# Mutating a minibinder against an Fe-S oxidoreductase

The target is an Fe-S oxidoreductase from Thermoproteaceae, possibly a single domain of it.

Target sequence: MFSCPIGCPSDCCKFETIEEAPVVLEDEIPILTKEAEKIGVKLTFREYGFYNGVKLYKWVIEGWCPFYKGRCTIHEKKPLACRMYPLVLNLKTGEIYLSDKCLWVKINGPKPLDHFPTEKEALRRLVVMLKIK

Starting binder: QTRIYRKSKDAEVRLVEDPLGLRVYELWVKDKNGKFRFRASPVASYDNDEDYDNKRIDRFLKKQKVHIQ

Predicted structure:
């Protein structure tokens, strides 16, 4: 069963390149913006195109996520991309893979989705919202 | 529920369906001891389009260098 190991470096909250930055849905932006206002930061979002008519944005983060303080401080308000981590959906191919930057994944190797019940639920919501056929 | 979707001597694709209709295909490959071990999950599908799913599975198996008919 997936759980963050002791001593995890929290690489899920650190983004060294724009390619690593989360893709978020348009409807997720107001929620994130409101949380950012509470801590006095401004977020940047770049249009990232459409998938099945659903508008996508890249949440531009370079370095540590602004909501990271030894742990994510916006738990129930996380975007789906963060909720489903270490599960990653490749929108071009439909493939589900596990992020090799996750310490748990490095230690345990690949595991079926039943090891990630909470994250699988977030993936399910994303599949529905993106109208993936 | 889980069922065998494709099978060969050393590999199989399992289909895992949840009660809300999400279909997840899983690649399992036999290790040196003859025991199947999970390798990767190629495809999630909600729309039950098996022809499209099969094309994605075929592309994935080629990438993993696994042969299943």
């Amino acid at each position: 069963m997936f759980s963050c190991p002791i001593g995890c470096p929290s690489d899920c909250c650190k983004f060294e390149t724009i390619e690593e930055a989360p893709v978020v849905l348009e409807d997720e932006i107001p929620i994130l913006t409101k949380e950012a206002e509470k801590i006095g930061v401004k977020l940047t979002f770049r249009e990232y195109g459409f998938y099945n008519g659903v508008k996508l944005y890249k949440w531009v983060i370079e370095g540590w996520c602004p909501f990271y303080k030894g742990r994510c401080t916006i738990h129930e308000k996380k975007p789906l991309a963060c909720r489903m981590y270490p599960l990653v959906l490749n929108l071009k191919t439909g493939e589900i893979y596990l992020s090799d930057k996750c310490l748990w994944v490095k230690i345990n190797g690949p595991k079926p989705l039943d090891h990630f019940p909470t994250e699988k639920e977030a993936l399910r919501r994303l599949v529905v919202m993106l109208k993936i056929k | 529920q889980t069922r065998i979707y494709r099978k060969s001597k050393d590999a199989e694709v399992r289909l895992v369906e949840d009660p809300l209709g999400l279909r997840v295909y899983e690649l399992w490959v036999k290790d040196k001891n003859g025991k199947f071990r999970f390798r990767a999950s190629p495809v999630a599908s909600y729309d039950n389009d098996e022809d499209y799913d099969n094309k994605r599975i075929d592309r994935f198996l080629k990438k993993q260098k696994v042969h299943i008919q």

All structures and outcomes here are computed predictions, and experiments might show something different.

Trial 1. Leu20Lys, in a binder loop, comes out ahead in the prediction and becomes the incumbent. Both side chains rest against the target's Arg124, but lysine brings two positive charges together, and the binder's Asp18 loses its salt bridge to that arginine. These contacts do not explain the gain.

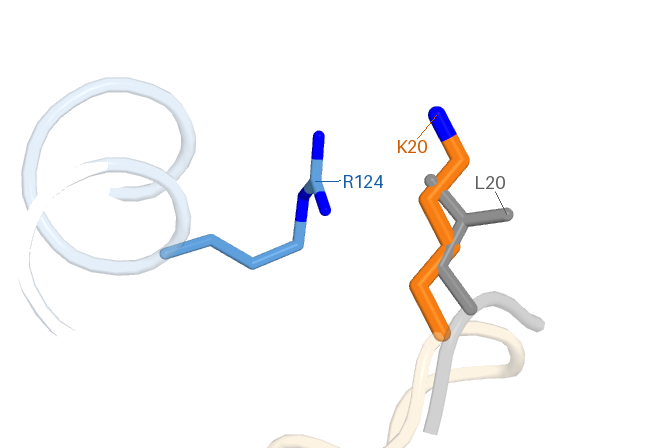
Leu20Lys beside target Arg124, with the old side chain gray, the new one orange and the target blue. Each close-up shows one of several predicted models, with close polar atoms joined by dashes; the text follows the consensus of the predictions, so the two can differ.

Trial 2. Trp28Phe in strand 3, with Arg56Leu and Phe60Lys in the helix, comes out behind. The original residues meet the target at Pro112, the Thr93 backbone and Glu95, respectively. The variant cannot be placed reliably on the target, and no single mutation can be blamed.

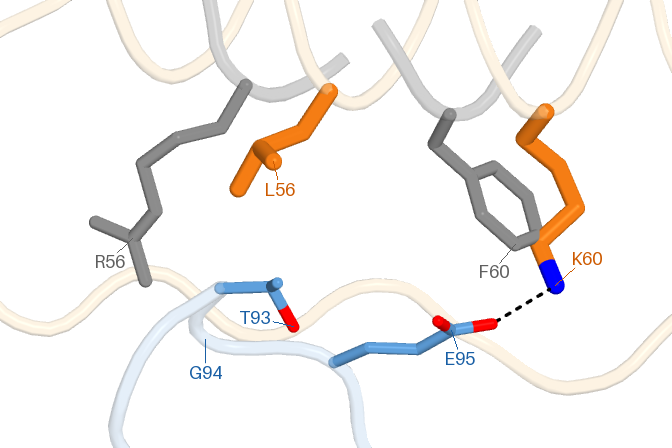
Arg56Leu and Phe60Lys with target Thr93, Gly94 and Glu95.

Trial 3. Glu26Val, in strand 3, lands far behind in the prediction. The glutamate only grazes the target's Pro112 and Leu113, yet with valine no convincing complex forms. Such light contacts leave the size of the loss unexplained.

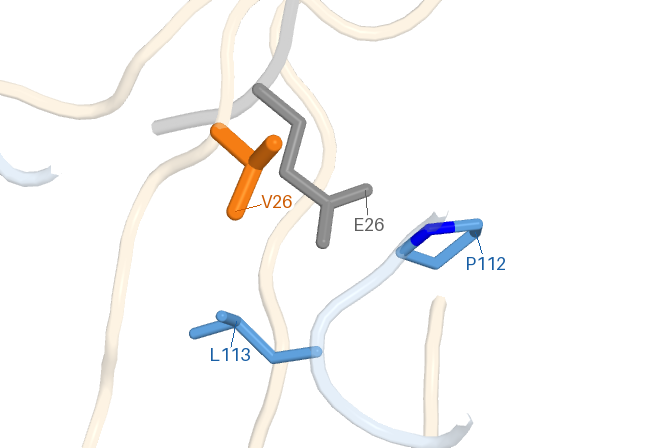
Glu26Val near target Pro112 and Leu113.

Trial 4. With Phe38Tyr in strand 4, the prediction is about level, and the incumbent stays. Either ring lies against the target's Pro110, Lys111 and Pro112, so the added hydroxyl seems to offer little. A new hydrogen bond from binder Arg56 to the backbone of target Lys133 brings no clear advantage.

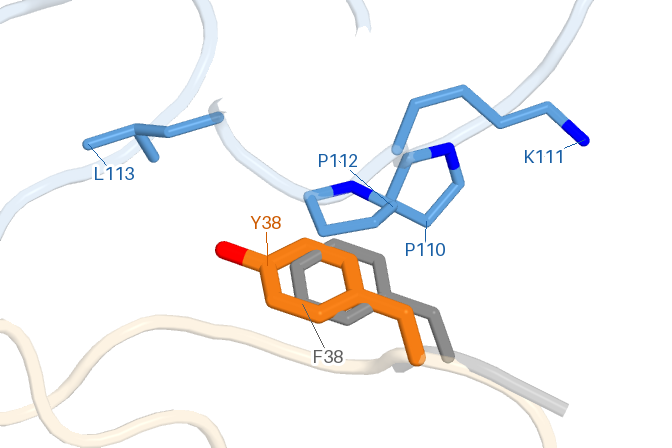
Phe38Tyr with target Pro110, Lys111, Pro112 and Leu113.

Trial 5. Pro42Ile, also in strand 4, comes out far ahead and is kept. Proline only brushes the target's Gly94, Glu95 and Ile96, whereas isoleucine settles against the first two. Next door, binder Val43 gains a backbone hydrogen bond with target Gly94 and contacts both it and Leu89, while binder Lys20 leaves target Arg124. Proline fits poorly in sheets, so removing it probably lets the binder and target strands pair more fully.

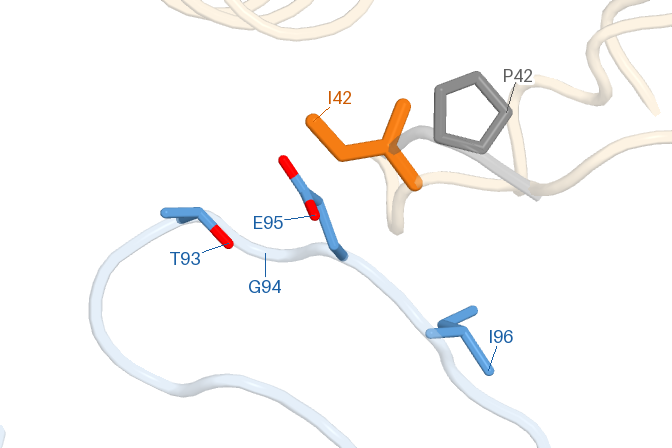
Pro42Ile alongside target Thr93, Gly94, Glu95 and Ile96.

Trial 6. Gln69Asn makes little difference to the prediction and is not carried forward. Neither amide, at the very end of the binder, holds a lasting contact with the target.

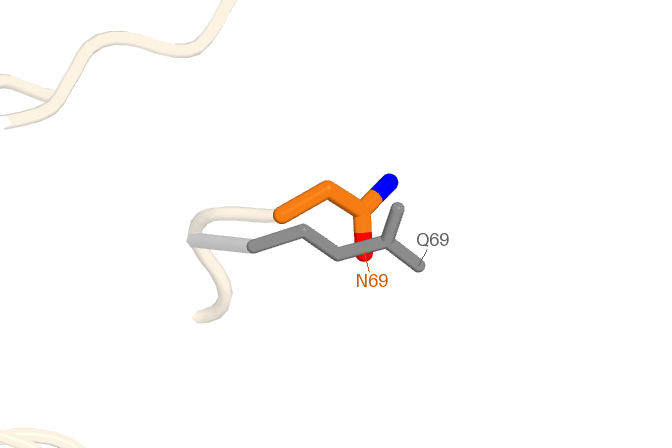
Gln69Asn, with no target residue near enough to draw.

Trial 7. Ser41Tyr, in strand 4, falls behind the incumbent. Tyrosine preserves the backbone hydrogen bond with target Ile96, adds a bond to the Lys111 backbone, and presses against Leu87, Ile96, Pro112 and Leu113. Other contacts shift, with binder Asp18 losing its packing against target Lys120. The ring may be too bulky to fit without disturbing the rest of the interface.

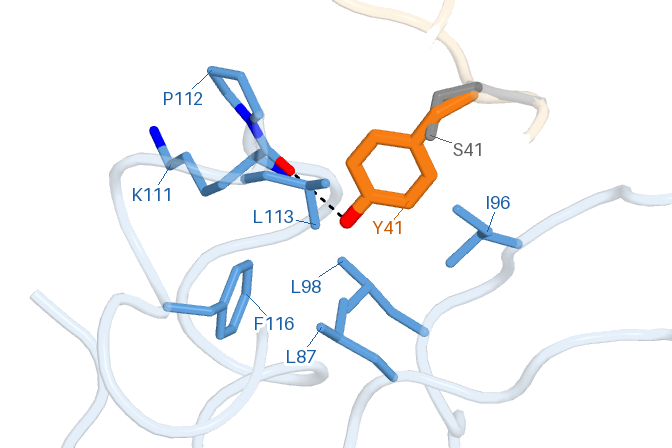
Ser41Tyr among target residues including Leu87, Ile96, Lys111, Pro112 and Leu113.

Trial 8. The prediction for Ile42Asn is roughly a tie, so isoleucine remains. Asparagine still touches the target's Gly94 and trades contact with Glu95 for a hydrogen bond to the Thr93 backbone. That a polar residue does as well suggests the earlier gain comes mainly from removing proline.

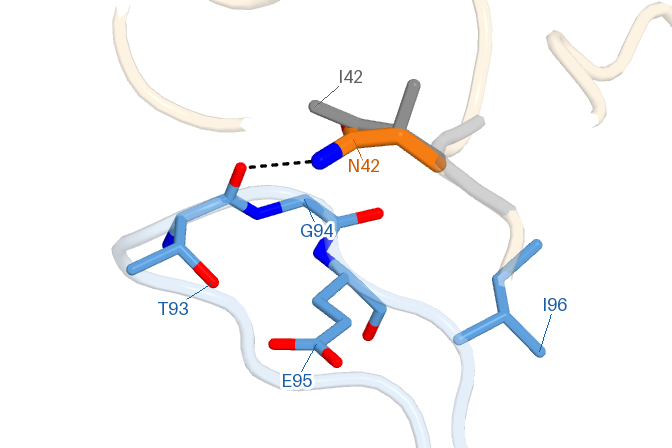
Ile42Asn with target Thr93, Gly94, Glu95 and Ile96.

Trial 9. Glu26Asp, combined with Tyr52Leu and Phe60Leu in the helix, comes out about even and is set aside. Binder Asp26 skims target Pro112, Leu52 keeps contact with target Lys133 but loses the hydrogen bond to its backbone, and Leu60 hardly reaches target Glu95. Neither aromatic ring appears essential, though new contacts elsewhere could mask a cost.

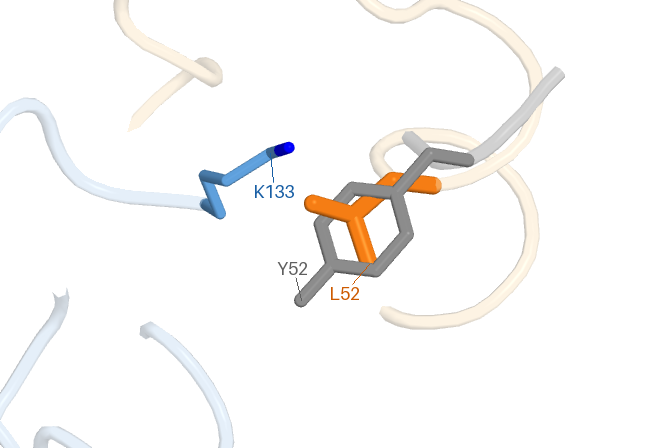
Tyr52Leu beside target Lys133.

Trial 10. Lys20Arg draws level in the prediction, leaving the incumbent in place. By now the binder's lysine forms a salt bridge with target Glu121. Arginine keeps that bridge while nearing the positive charge of target Arg124, so either basic side chain seems to serve.

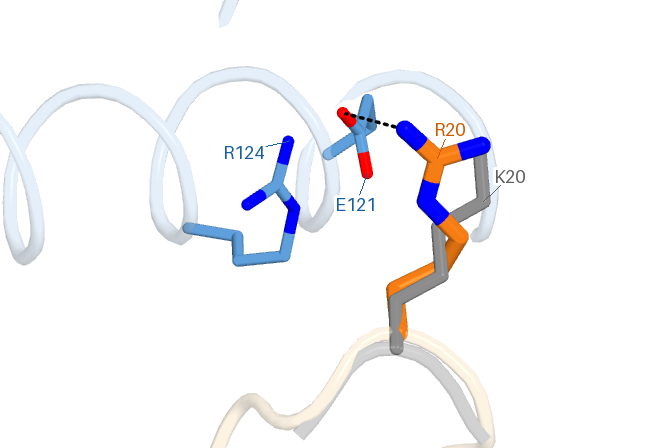
Lys20Arg with target Glu121 and Arg124.

Trial 11. Together, Leu22Glu, Trp28Ala and Phe38Leu come out far behind. In the incumbent, Leu22 of strand 3 lies against the target's helix at Lys120, Leu123 and Arg124, while the two rings cover the target loop around Pro112. The variant has no dependable bound arrangement. Adding a charge and shrinking both rings plausibly strips away nonpolar packing, but the effects cannot be separated.

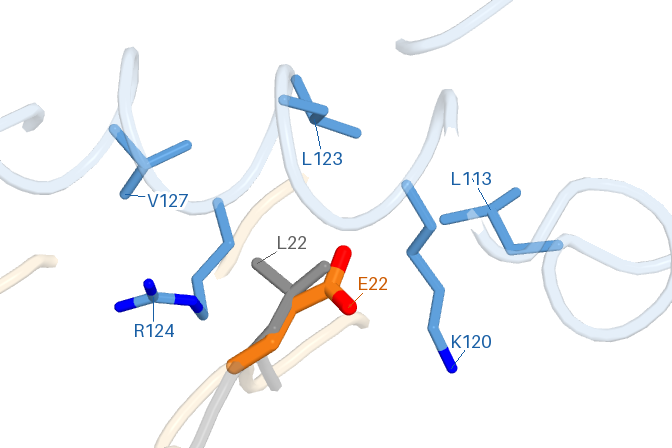
Leu22Glu with target Leu113, Lys120, Leu123, Arg124 and Val127.

Trial 12. Val24Ala, Glu26Tyr and Phe60Pro put the design far behind in the prediction. The binder's Val24, in strand 3, normally contacts target Ile96 and Leu113, Glu26 makes only glancing contacts, and Phe60 meets target Glu95. How the variant would sit is uncertain. Alanine could leave a gap, tyrosine could crowd its neighbours, and proline could break the helix.

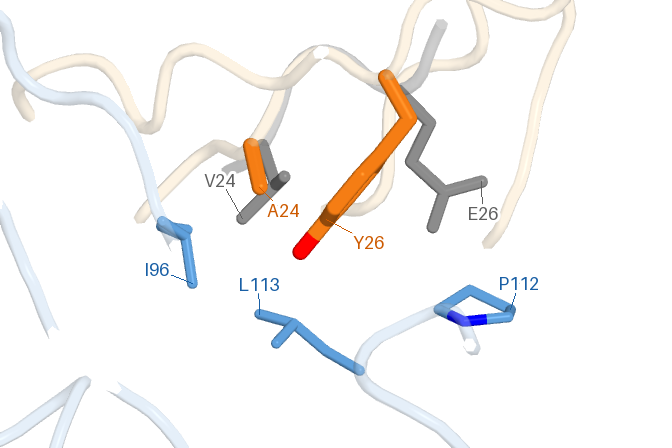
Glu26Tyr and Val24Ala, overlaid on the earlier design's pose, with target Ile96, Pro112 and Leu113.

Trial 13. Lys20Leu, Tyr46Ser and Phe60Leu finish on a par with the incumbent, which stands. Binder Leu20 exchanges the salt bridge to target Glu121 for contact with Arg124, and Leu60 still meets target Glu95. In a binder loop, Ser46 gives up tyrosine's packing against target Val127, Val128 and Lys131, but hydrogen-bonds to the backbones of Ile132 and Lys133. Gains and losses may cancel.

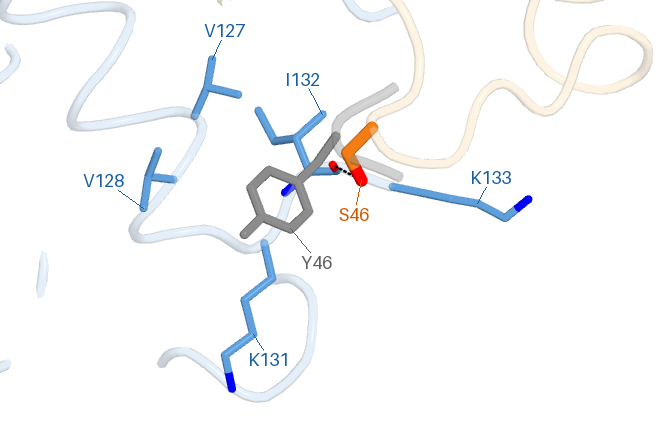
Tyr46Ser with target Val127, Val128, Lys131, Ile132 and Lys133.

Trial 14. Leu22Lys comes out far behind. Of leucine's target partners, Lys120, Leu123 and Arg124, lysine retains only the last, and binder Asp18 loses its salt bridge to target Lys120. This spot likely needs a nonpolar side chain, which can lie against Leu123 and the hydrocarbon stems of the two basic residues without repelling them.

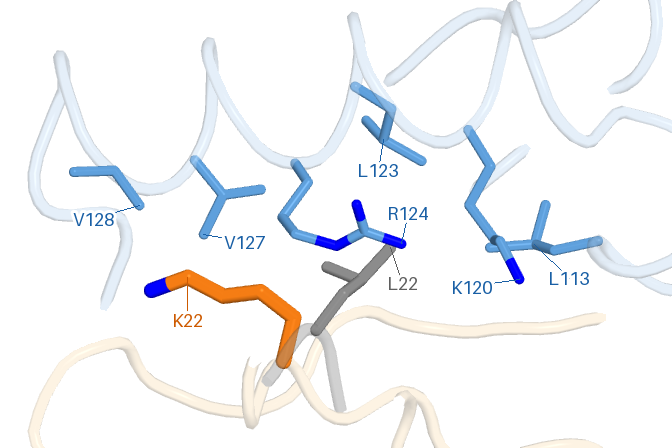
Leu22Lys among target residues including Lys120, Leu123, Arg124 and Val127.

Trial 15. The combination of Lys20Asp, Ile42Pro and Asn54Asp trails far behind in the prediction. Binder Asp20 switches the salt bridge from target Glu121 to Arg124, and helix position 54 has no stable contact either way. The restored proline scarcely reaches target Glu95, while binder Leu22 loses target Lys120 and Leu123. Given trial 5, proline is the likeliest cause, though it is not isolated here.

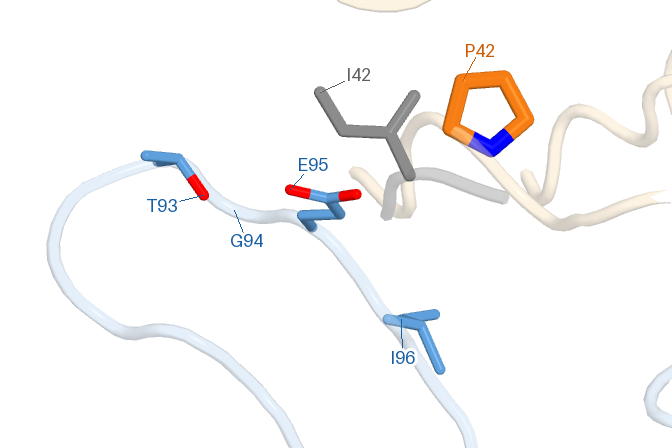
Ile42Pro with target Thr93, Gly94, Glu95 and Ile96.

Trial 16. Ser41Gln, Arg56Lys and Lys65Gly come out ahead in the prediction, and all three are kept. Glutamine retains the backbone hydrogen bond with target Ile96 and adds packing against Ile96 and Leu113, perhaps because it is slimmer and more flexible than tyrosine. Binder Lys56 hydrogen-bonds to the target backbone at Lys133 instead of Thr93, and loop position 65 makes no steady contact before or after. The credit belongs to the set.

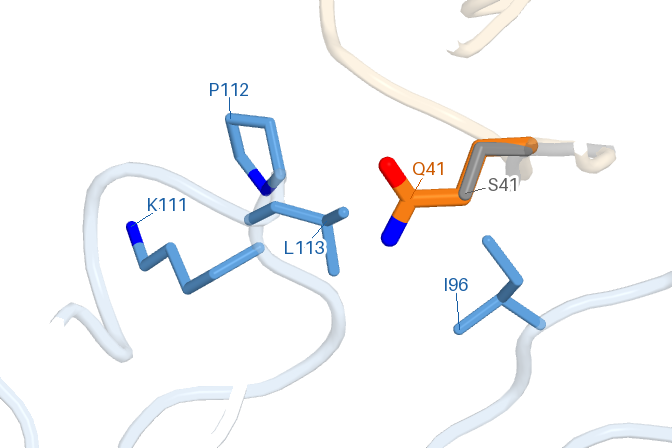
Ser41Gln with target Ile96, Lys111, Pro112 and Leu113.

The best design carries Leu20Lys, Ser41Gln, Pro42Ile, Arg56Lys and Lys65Gly. It comes out far ahead of the start in the prediction, with a confidently modelled interface.

Final binder: QTRIYRKSKDAEVRLVEDPKGLRVYELWVKDKNGKFRFRAQIVASYDNDEDYDNKKIDRFLKKQGVHIQ

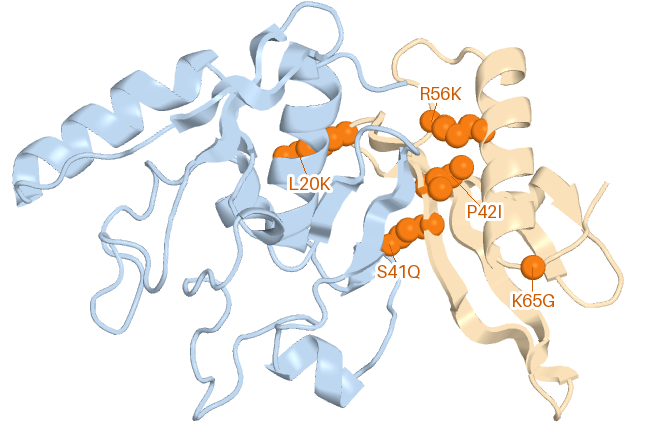
The whole final complex, with the target pale blue, the binder pale orange and the mutated side chains as orange spheres.

The predictions favor a binder whose positions 41 to 43 pair, backbone to backbone, with the target's Gly94 and Ile96. Isoleucine or asparagine suits position 42, and glutamine is accommodated at 41. Around that strand they favor nonpolar packing: binder Leu22 against the target helix at Leu123, Val24 against target Ile96 and Leu113, and phenylalanine or tyrosine at 38 over target Pro110 to Pro112. Substitutions that shrink 24 or 38 appear only in combinations, so those preferences are less certain.

Salt bridges complete the modelled interface, joining binder Asp18 to target Lys120, Lys20 to Glu121, Asp47 and Asp49 to Lys133, and Lys63 to Glu95. Binder positions 46, 52 and 60 tolerate some smaller side chains in the combinations tried. The predictions argue against proline at 42, tyrosine at 41, valine at 26 and lysine at 22, and probably against other charged residues at 22 as well.